# Side-chain replacements in a minibinder against a bacterial ABC transporter

Target, a bacterial ABC transporter or one domain of it: MQYQLVLQVPADSLEGFDALLEFEDRLISELAGAGDVDGHDFGSGEINFFIITANPNLAFERCVDLLSHVGLLHHVVAAYRSLNSDEYSVVWPKTFHGEFNVA

Starting minibinder, 69 residues: MKFLRYRIRRPRYDYDEDTGEPVKRYVLVFVVEDEDGNVVEREYIFNEDTKEELKEYVRYVEEYLDENQ

A model of the two together, with the target as the first chain:
Amino acid sequence: MQYQLVLQVPADSLEGFDALLEFEDRLISELAGAGDVDGHDFGSGEINFFIITANPNLAFERCVDLLSHVGLLHHVVAAYRSLNSDEYSVVWPKTFHGEFNVA
Amino acid sequence: MKFLRYRIRRPRYDYDEDTGEPVKRYVLVFVVEDEDGNVVEREYIFNEDTKEELKEYVRYVEEYLDENQ
Repeated sequence: MQYQLVLQVPADSLEGFDALLEFEDRLISELAGAGDVDGHDFGSGEINFFIITANPNLAFERCVDLLSHVGLLHHVVAAYRSLNSDEYSVVWPKTFHGEFNVA
Repeated sequence: MKFLRYRIRRPRYDYDEDTGEPVKRYVLVFVVEDEDGNVVEREYIFNEDTKEELKEYVRYVEEYLDENQ
């Protein structure tokens, strides 16, 4: 079964498009077959990175060191959905409250 | 015309039709609102050779979004 994992960060978390693409390339390397980076979107004050994976929890675990290294771990919201569903389940942060949406 | 957001798609199964070799492409999608209020998408395809053009298109949209937020 395939899922979409979303890593959502504030739009000002990465300084410019070059930094955004570099981070996305690093995501590809960190995932190393645990998921495929599908791309990102930008708007409404947010950046969403999309990862297609059979195991969203494992895929997120692969991203933790990178997110921590670049200072985003405490700003990111990570959530996933089945490709057959519009409903997201939040993986991180554990204190997340409210609805997770991708605009 | 009003720019709303952009998306970059990274096709993972994209191959050169002549050589059969994997190619790295970037599909830029602008999401815009036309003068009638309809939300439409415009799609542009780039590769590693045209990556600088991609960056210029995105920079223009980012400047627009920053000025109009």

The site comprises an acidic target strand, D36 to G43, and a neighboring helix bearing F17, D18 and E24. The binder's first strand pairs with the target strand, while its helix rests against target F17 and F42.

All structures are predicted and all binding outcomes inferred from them, with nothing measured. Each step is compared with the reference, the best design so far.

## Step 1: Y6T and I8L

For this binder, Y6T with I8L is predicted to hinder binding greatly. Both first-strand residues originally touch target F17 and H40, and Y6 also meets F42. The variant has no reliable placement; losing the aromatic ring may contribute.

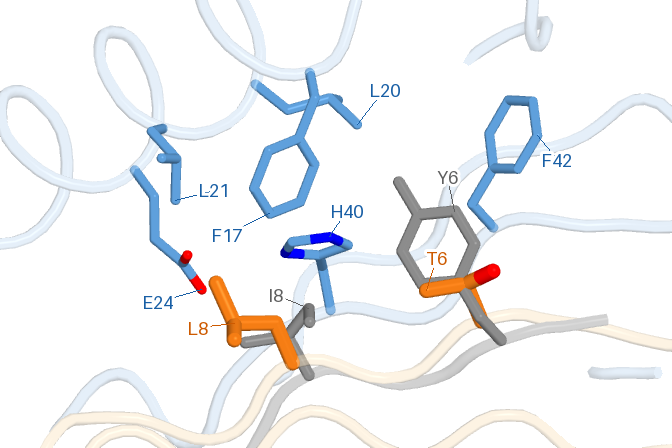
Y6T and I8L near target F17, H40 and F42, with old side chains gray, new ones orange and target residues blue. Here and below, any dashes link polar atoms that lie close in one sampled model; some don't hold up in repeat predictions, and the text doesn't count them.

## Step 2: E62D

The modelled interaction between the target and the E62D variant suffers. Helix residue E62 lies against target F42, and the shorter aspartate, which leaves the docking uncertain, may not reach as well.

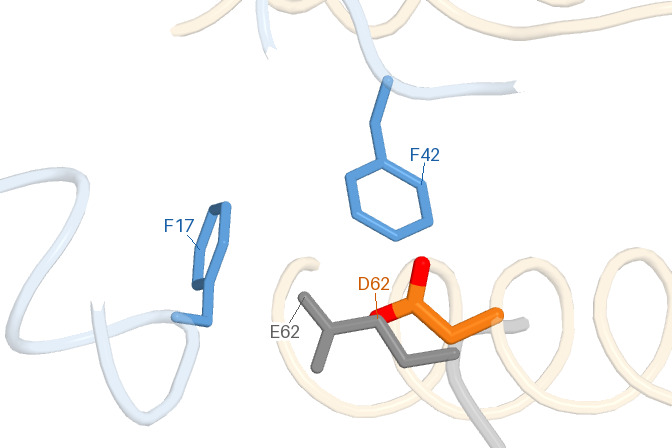
E62D with target F17 and F42.

## Step 3: R10N and V32K

According to the prediction, the R10N/V32K variant binds worse than the reference. Loop residue R10 forms salt bridges with target E24 and D25, while V32 makes no lasting contact. Without a dependable complex, the two effects cannot be separated.

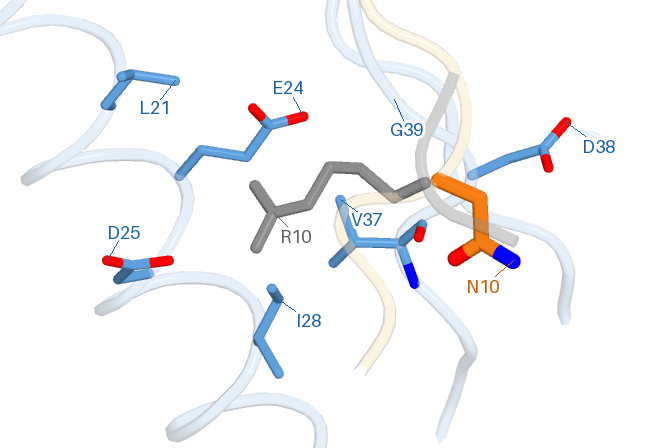
R10N with target E24, D25 and D38.

## Step 4: R12K and K55F

R12K with K55F is computed to be binding-neutral. Lysine preserves the second-strand salt bridge to target D36. On the helix, F55 gives up the salt bridge to target D18 but adds packing against L21, possibly an even exchange.

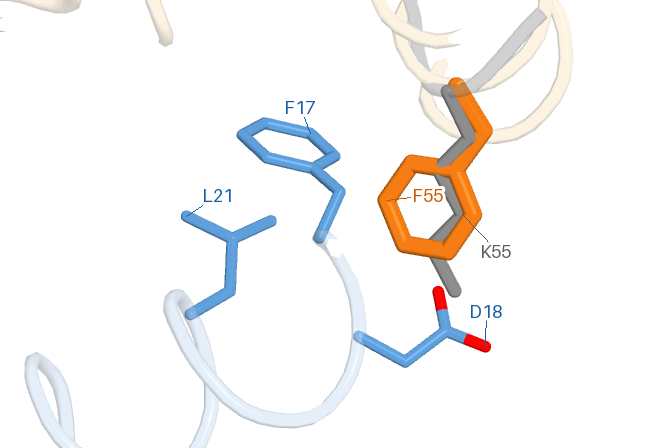
K55F with target F17, D18 and L21.

## Step 5: I8S

The predicted interaction suffers with I8S. Isoleucine nestles against target F17 and H40, whereas the serine variant cannot be placed with confidence. A small polar side chain probably covers this surface poorly.

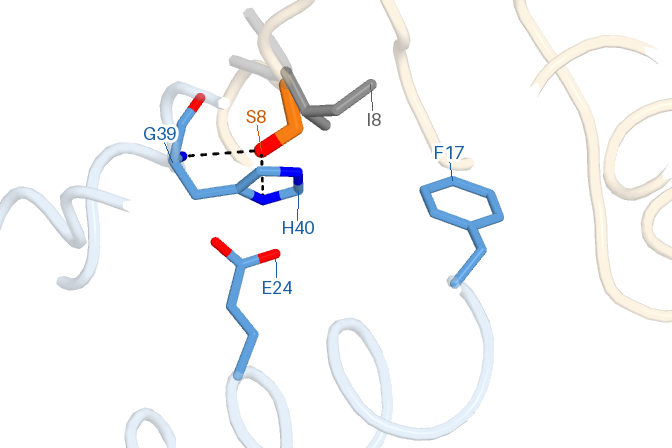
I8S with target F17 and H40.

## Step 6: R5A and L54I

The R5A/L54I variant is predicted to bind far worse than the reference. First-strand R5 pairs with target D41, hydrogen-bonds to S44 and touches F42, G43 and A103; helix residue L54 touches F17. No convincing complex forms, plausibly because alanine lacks arginine's charge and reach, although neither replacement is isolated.

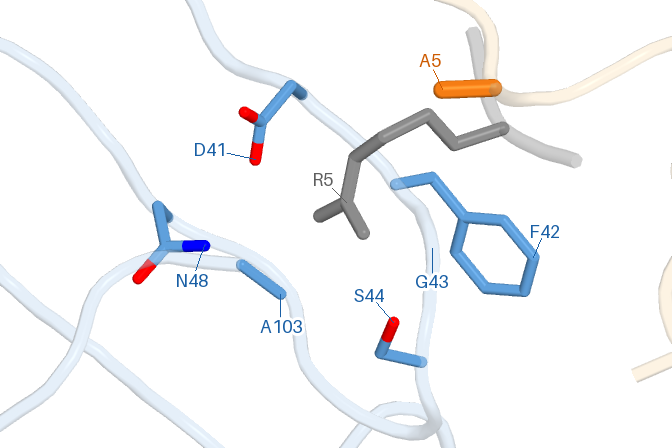
R5A with target D41, F42, S44 and A103.

## Step 7: I8L and D14E

For this binder, I8L with D14E is predicted to be binding-neutral. Leucine keeps the contacts with target F17 and H40, and binder position 14 stays off the interface. Binder Y6 gains a hydrogen bond to target H40 as R12 releases target D36. Leucine's tolerance here points to Y6T as the likelier problem in step 1.

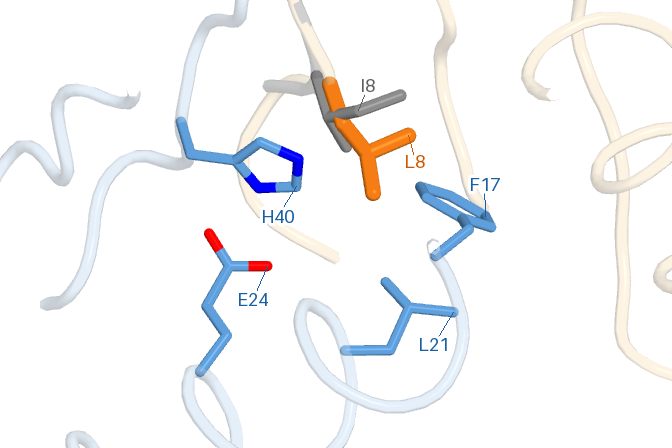
I8L with target F17 and H40.

## Step 8: R10W

The computed interaction is essentially unaffected by R10W. Tryptophan forfeits both salt bridges but lies against target L21, E24, D38 and G39, hydrogen-bonds to E24 and keeps the backbone bond to D38. Positive charge thus appears dispensable here.

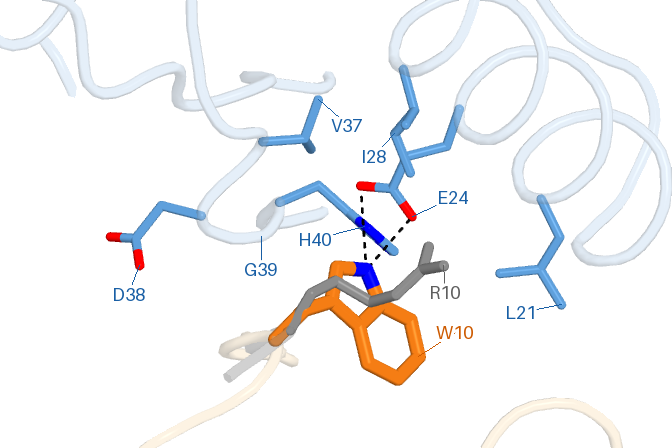
R10W with target L21, E24, D38 and G39.

## Step 9: R5Y and Y26D

According to the prediction, the R5Y/Y26D variant binds worse than the reference, with no settled position. Tyrosine cannot reproduce R5's salt bridge to target D41. Third-strand Y26 only grazes target L21, but aspartate there adds negative charge near an acidic surface, so either replacement could matter.

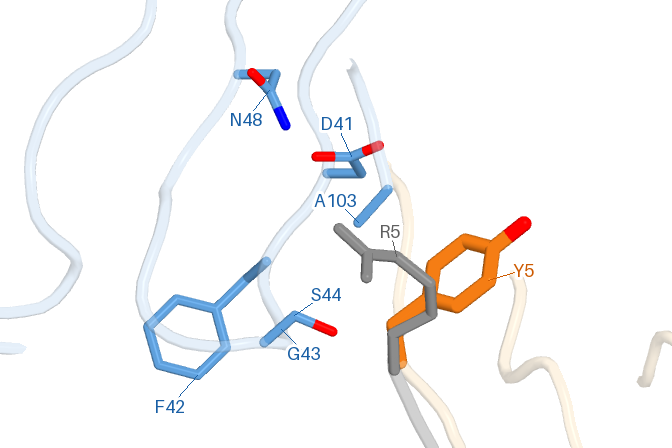
R5Y with target D41, F42 and S44.

## Step 10: I8T and R12Y

I8T with R12Y is predicted to hinder binding, and the docking becomes unreliable. Threonine offers target F17 and H40 less nonpolar surface, echoing I8S, while tyrosine cannot form R12's salt bridge to target D36.

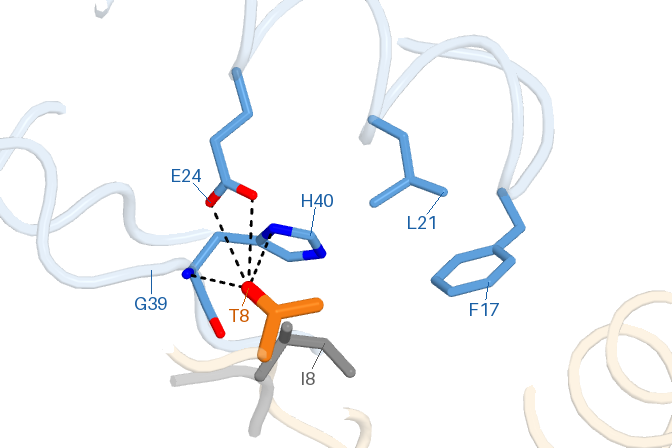
I8T with target F17 and H40.

## Step 11: K55G

The modelled interaction is largely unaffected by K55G. Glycine loses the salt bridge to target D18 and only brushes F17, while binder Y26 and K51 settle against target L21. As in step 4, this salt bridge seems expendable.

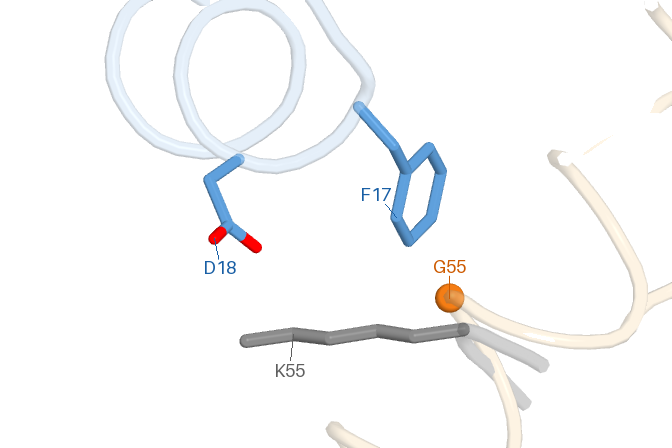
K55G with target F17 and D18.

## Step 12: Y6F and R10W

The Y6F/R10W variant is predicted to bind far worse than the reference and lacks a trustworthy placement. Since R10W alone is neutral, Y6F or the combination is implicated. Phenylalanine keeps the ring but lacks the hydroxyl, which may supply the hydrogen bond to target H40 seen in some models.

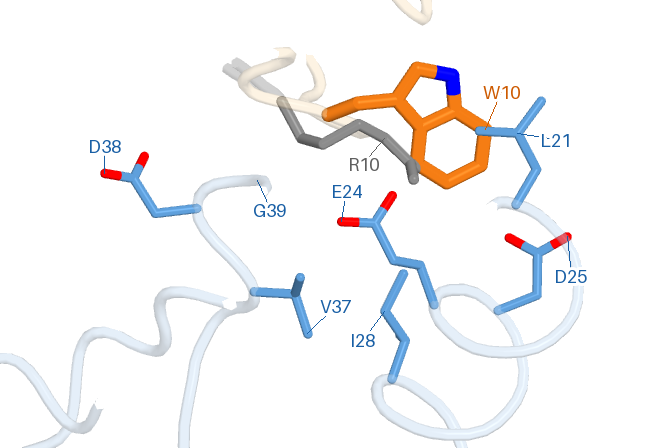
R10W with target E24, D25 and D38.

## Step 13: Y26H, K51S, K55G and V58M

Together, Y26H, K51S, K55G and V58M are expected to hinder binding. No clear complex emerges. Binder Y26 and K51, which meet target L21 when K55G stands alone, are both altered, so that possible compensation may be lost. Methionine might also fit poorly where V58 touches target F17.

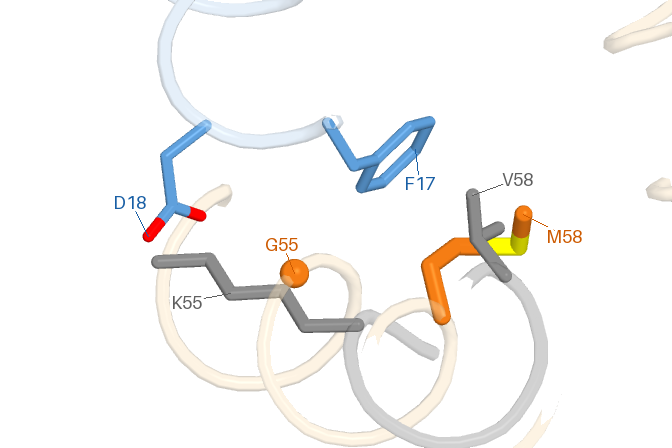
K55G and V58M with target F17 and D18.

## Step 14: D66K

The predicted interaction benefits from D66K, and this variant becomes the reference. Neither residue at this helix position contacts the target steadily, although binder Y6 gains a hydrogen bond to target H40. Direct contacts do not explain the gain; the charge reversal may suit the acidic target.

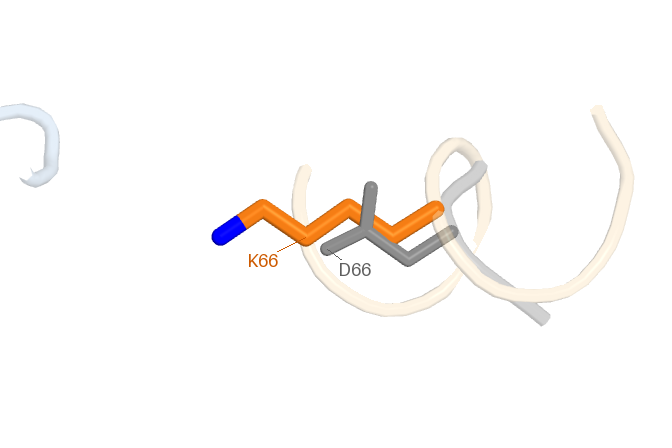
D66K, with no target residue close enough to be drawn.

## Step 15: I8L and E62Y

According to the prediction, the I8L/E62Y variant binds far better than the reference, and both replacements are carried forward. Where E62 touches only target F42, tyrosine packs against G16, F17, L20 and F42. Binder L8 retains target H40, while L8, L54 and K55 lose target F17. The ring's fit to this nonpolar patch is the likely cause, given step 7, but E62Y is not tested alone.

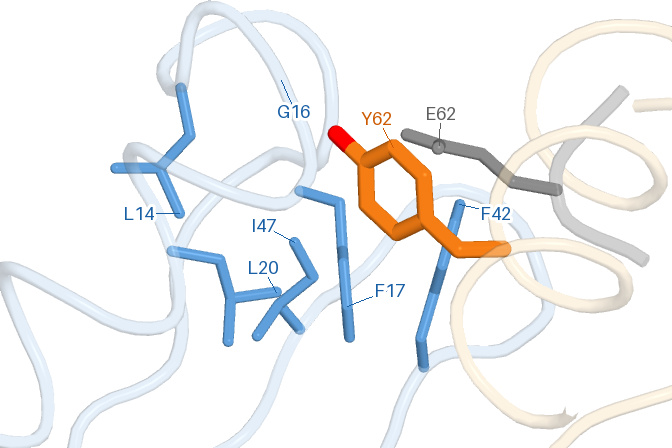
E62Y with target G16, F17, L20 and F42.

## Step 16: R10N, P22Y, L54I and E67A

For this binder, R10N, P22Y, L54I and E67A are predicted to help binding, and all enter the reference. R10, now lying against target I28 and V37 to G39, gives way to an asparagine that hydrogen-bonds to target E24 and the V37 backbone. The other three positions make no steady contact. The new bonds may contribute, but R10N also appears in the weaker step 3 variant, so context seems to matter.

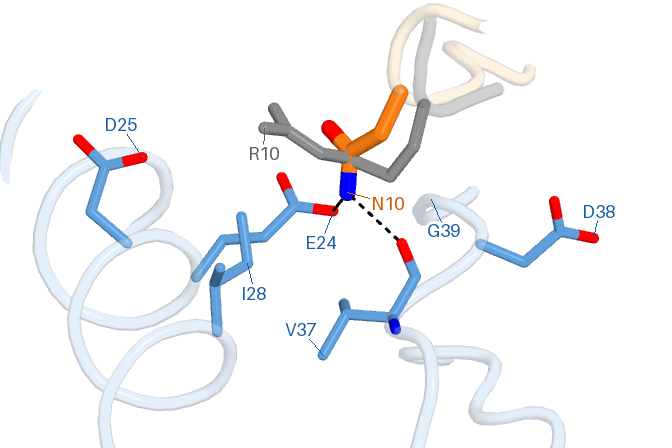
R10N with target E24, V37 and D38.

## Step 17: E41I and L65I

The computed interaction is unaffected overall by E41I with L65I. Binder position 41, in the fourth strand, is off the interface, and on the helix isoleucine meets target F42 as leucine does. Binder R5 gains a salt bridge to target E46, while Q69 loses target S44.

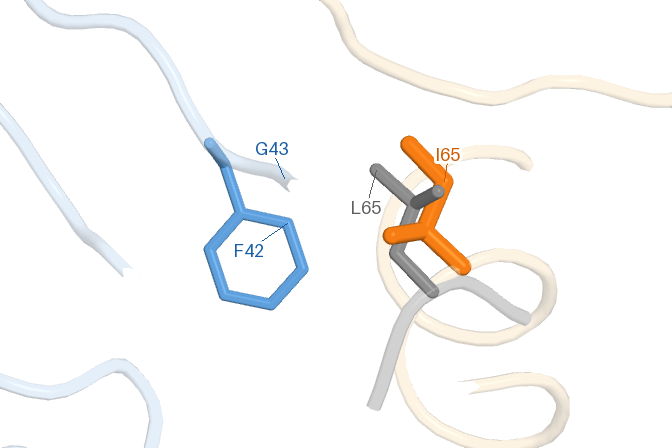
L65I with target F42 and G43.

## Step 18: D14E, V32M, R42T and Y62F

The D14E/V32M/R42T/Y62F variant is predicted to bind no differently from the reference. Phenylalanine keeps the packing against target G16, F17, L20 and F42, suggesting that the ring matters more than the hydroxyl. The other three positions stay away from the target.

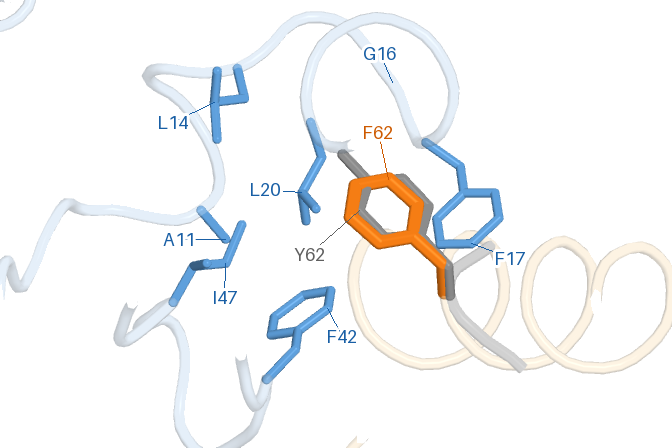
Y62F with target G16, F17, L20 and F42.

## Final design

The best design comes from step 16 and carries I8L, R10N, P22Y, L54I, E62Y, D66K and E67A. Its interface is confidently modelled, and its predicted binding is far better than the starting design's.

Final sequence: MKFLRYRLRNPRYDYDEDTGEYVKRYVLVFVVEDEDGNVVEREYIFNEDTKEEIKEYVRYVYEYLKANQ

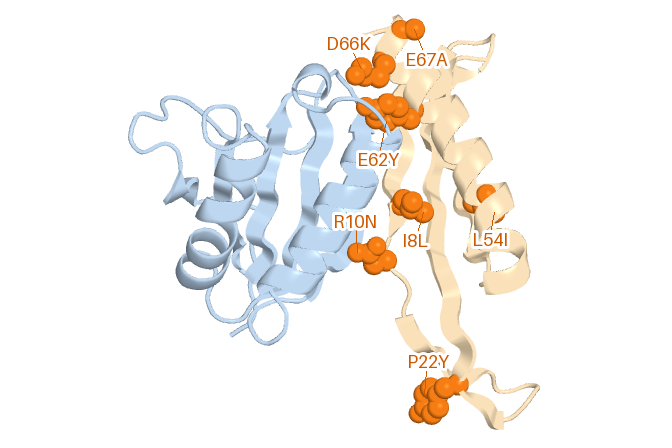
The final complex, with the target pale blue, the binder pale orange and side chains that differ from the start as orange spheres.

## What the target wants from a binder

The predictions favor backbone pairing of binder positions 6, 8 and 10 with target F42, H40 and D38. Along this edge they favor arginine at 5 facing target D41, tyrosine at 6, and isoleucine or leucine at 8. Position 10 accepts arginine, tryptophan or, in the final context, asparagine.

On the binder helix, they favor an aromatic ring at 62 against target F17, L20 and F42, flanked by aliphatic residues at 58 and 65. Lysine is preferred to aspartate at 66, while position 55 is permissive.

The predictions disfavor serine and probably threonine at 8, and aspartate at 62. Replacing R5 or Y6 also appears risky, although that evidence comes only from combined replacements.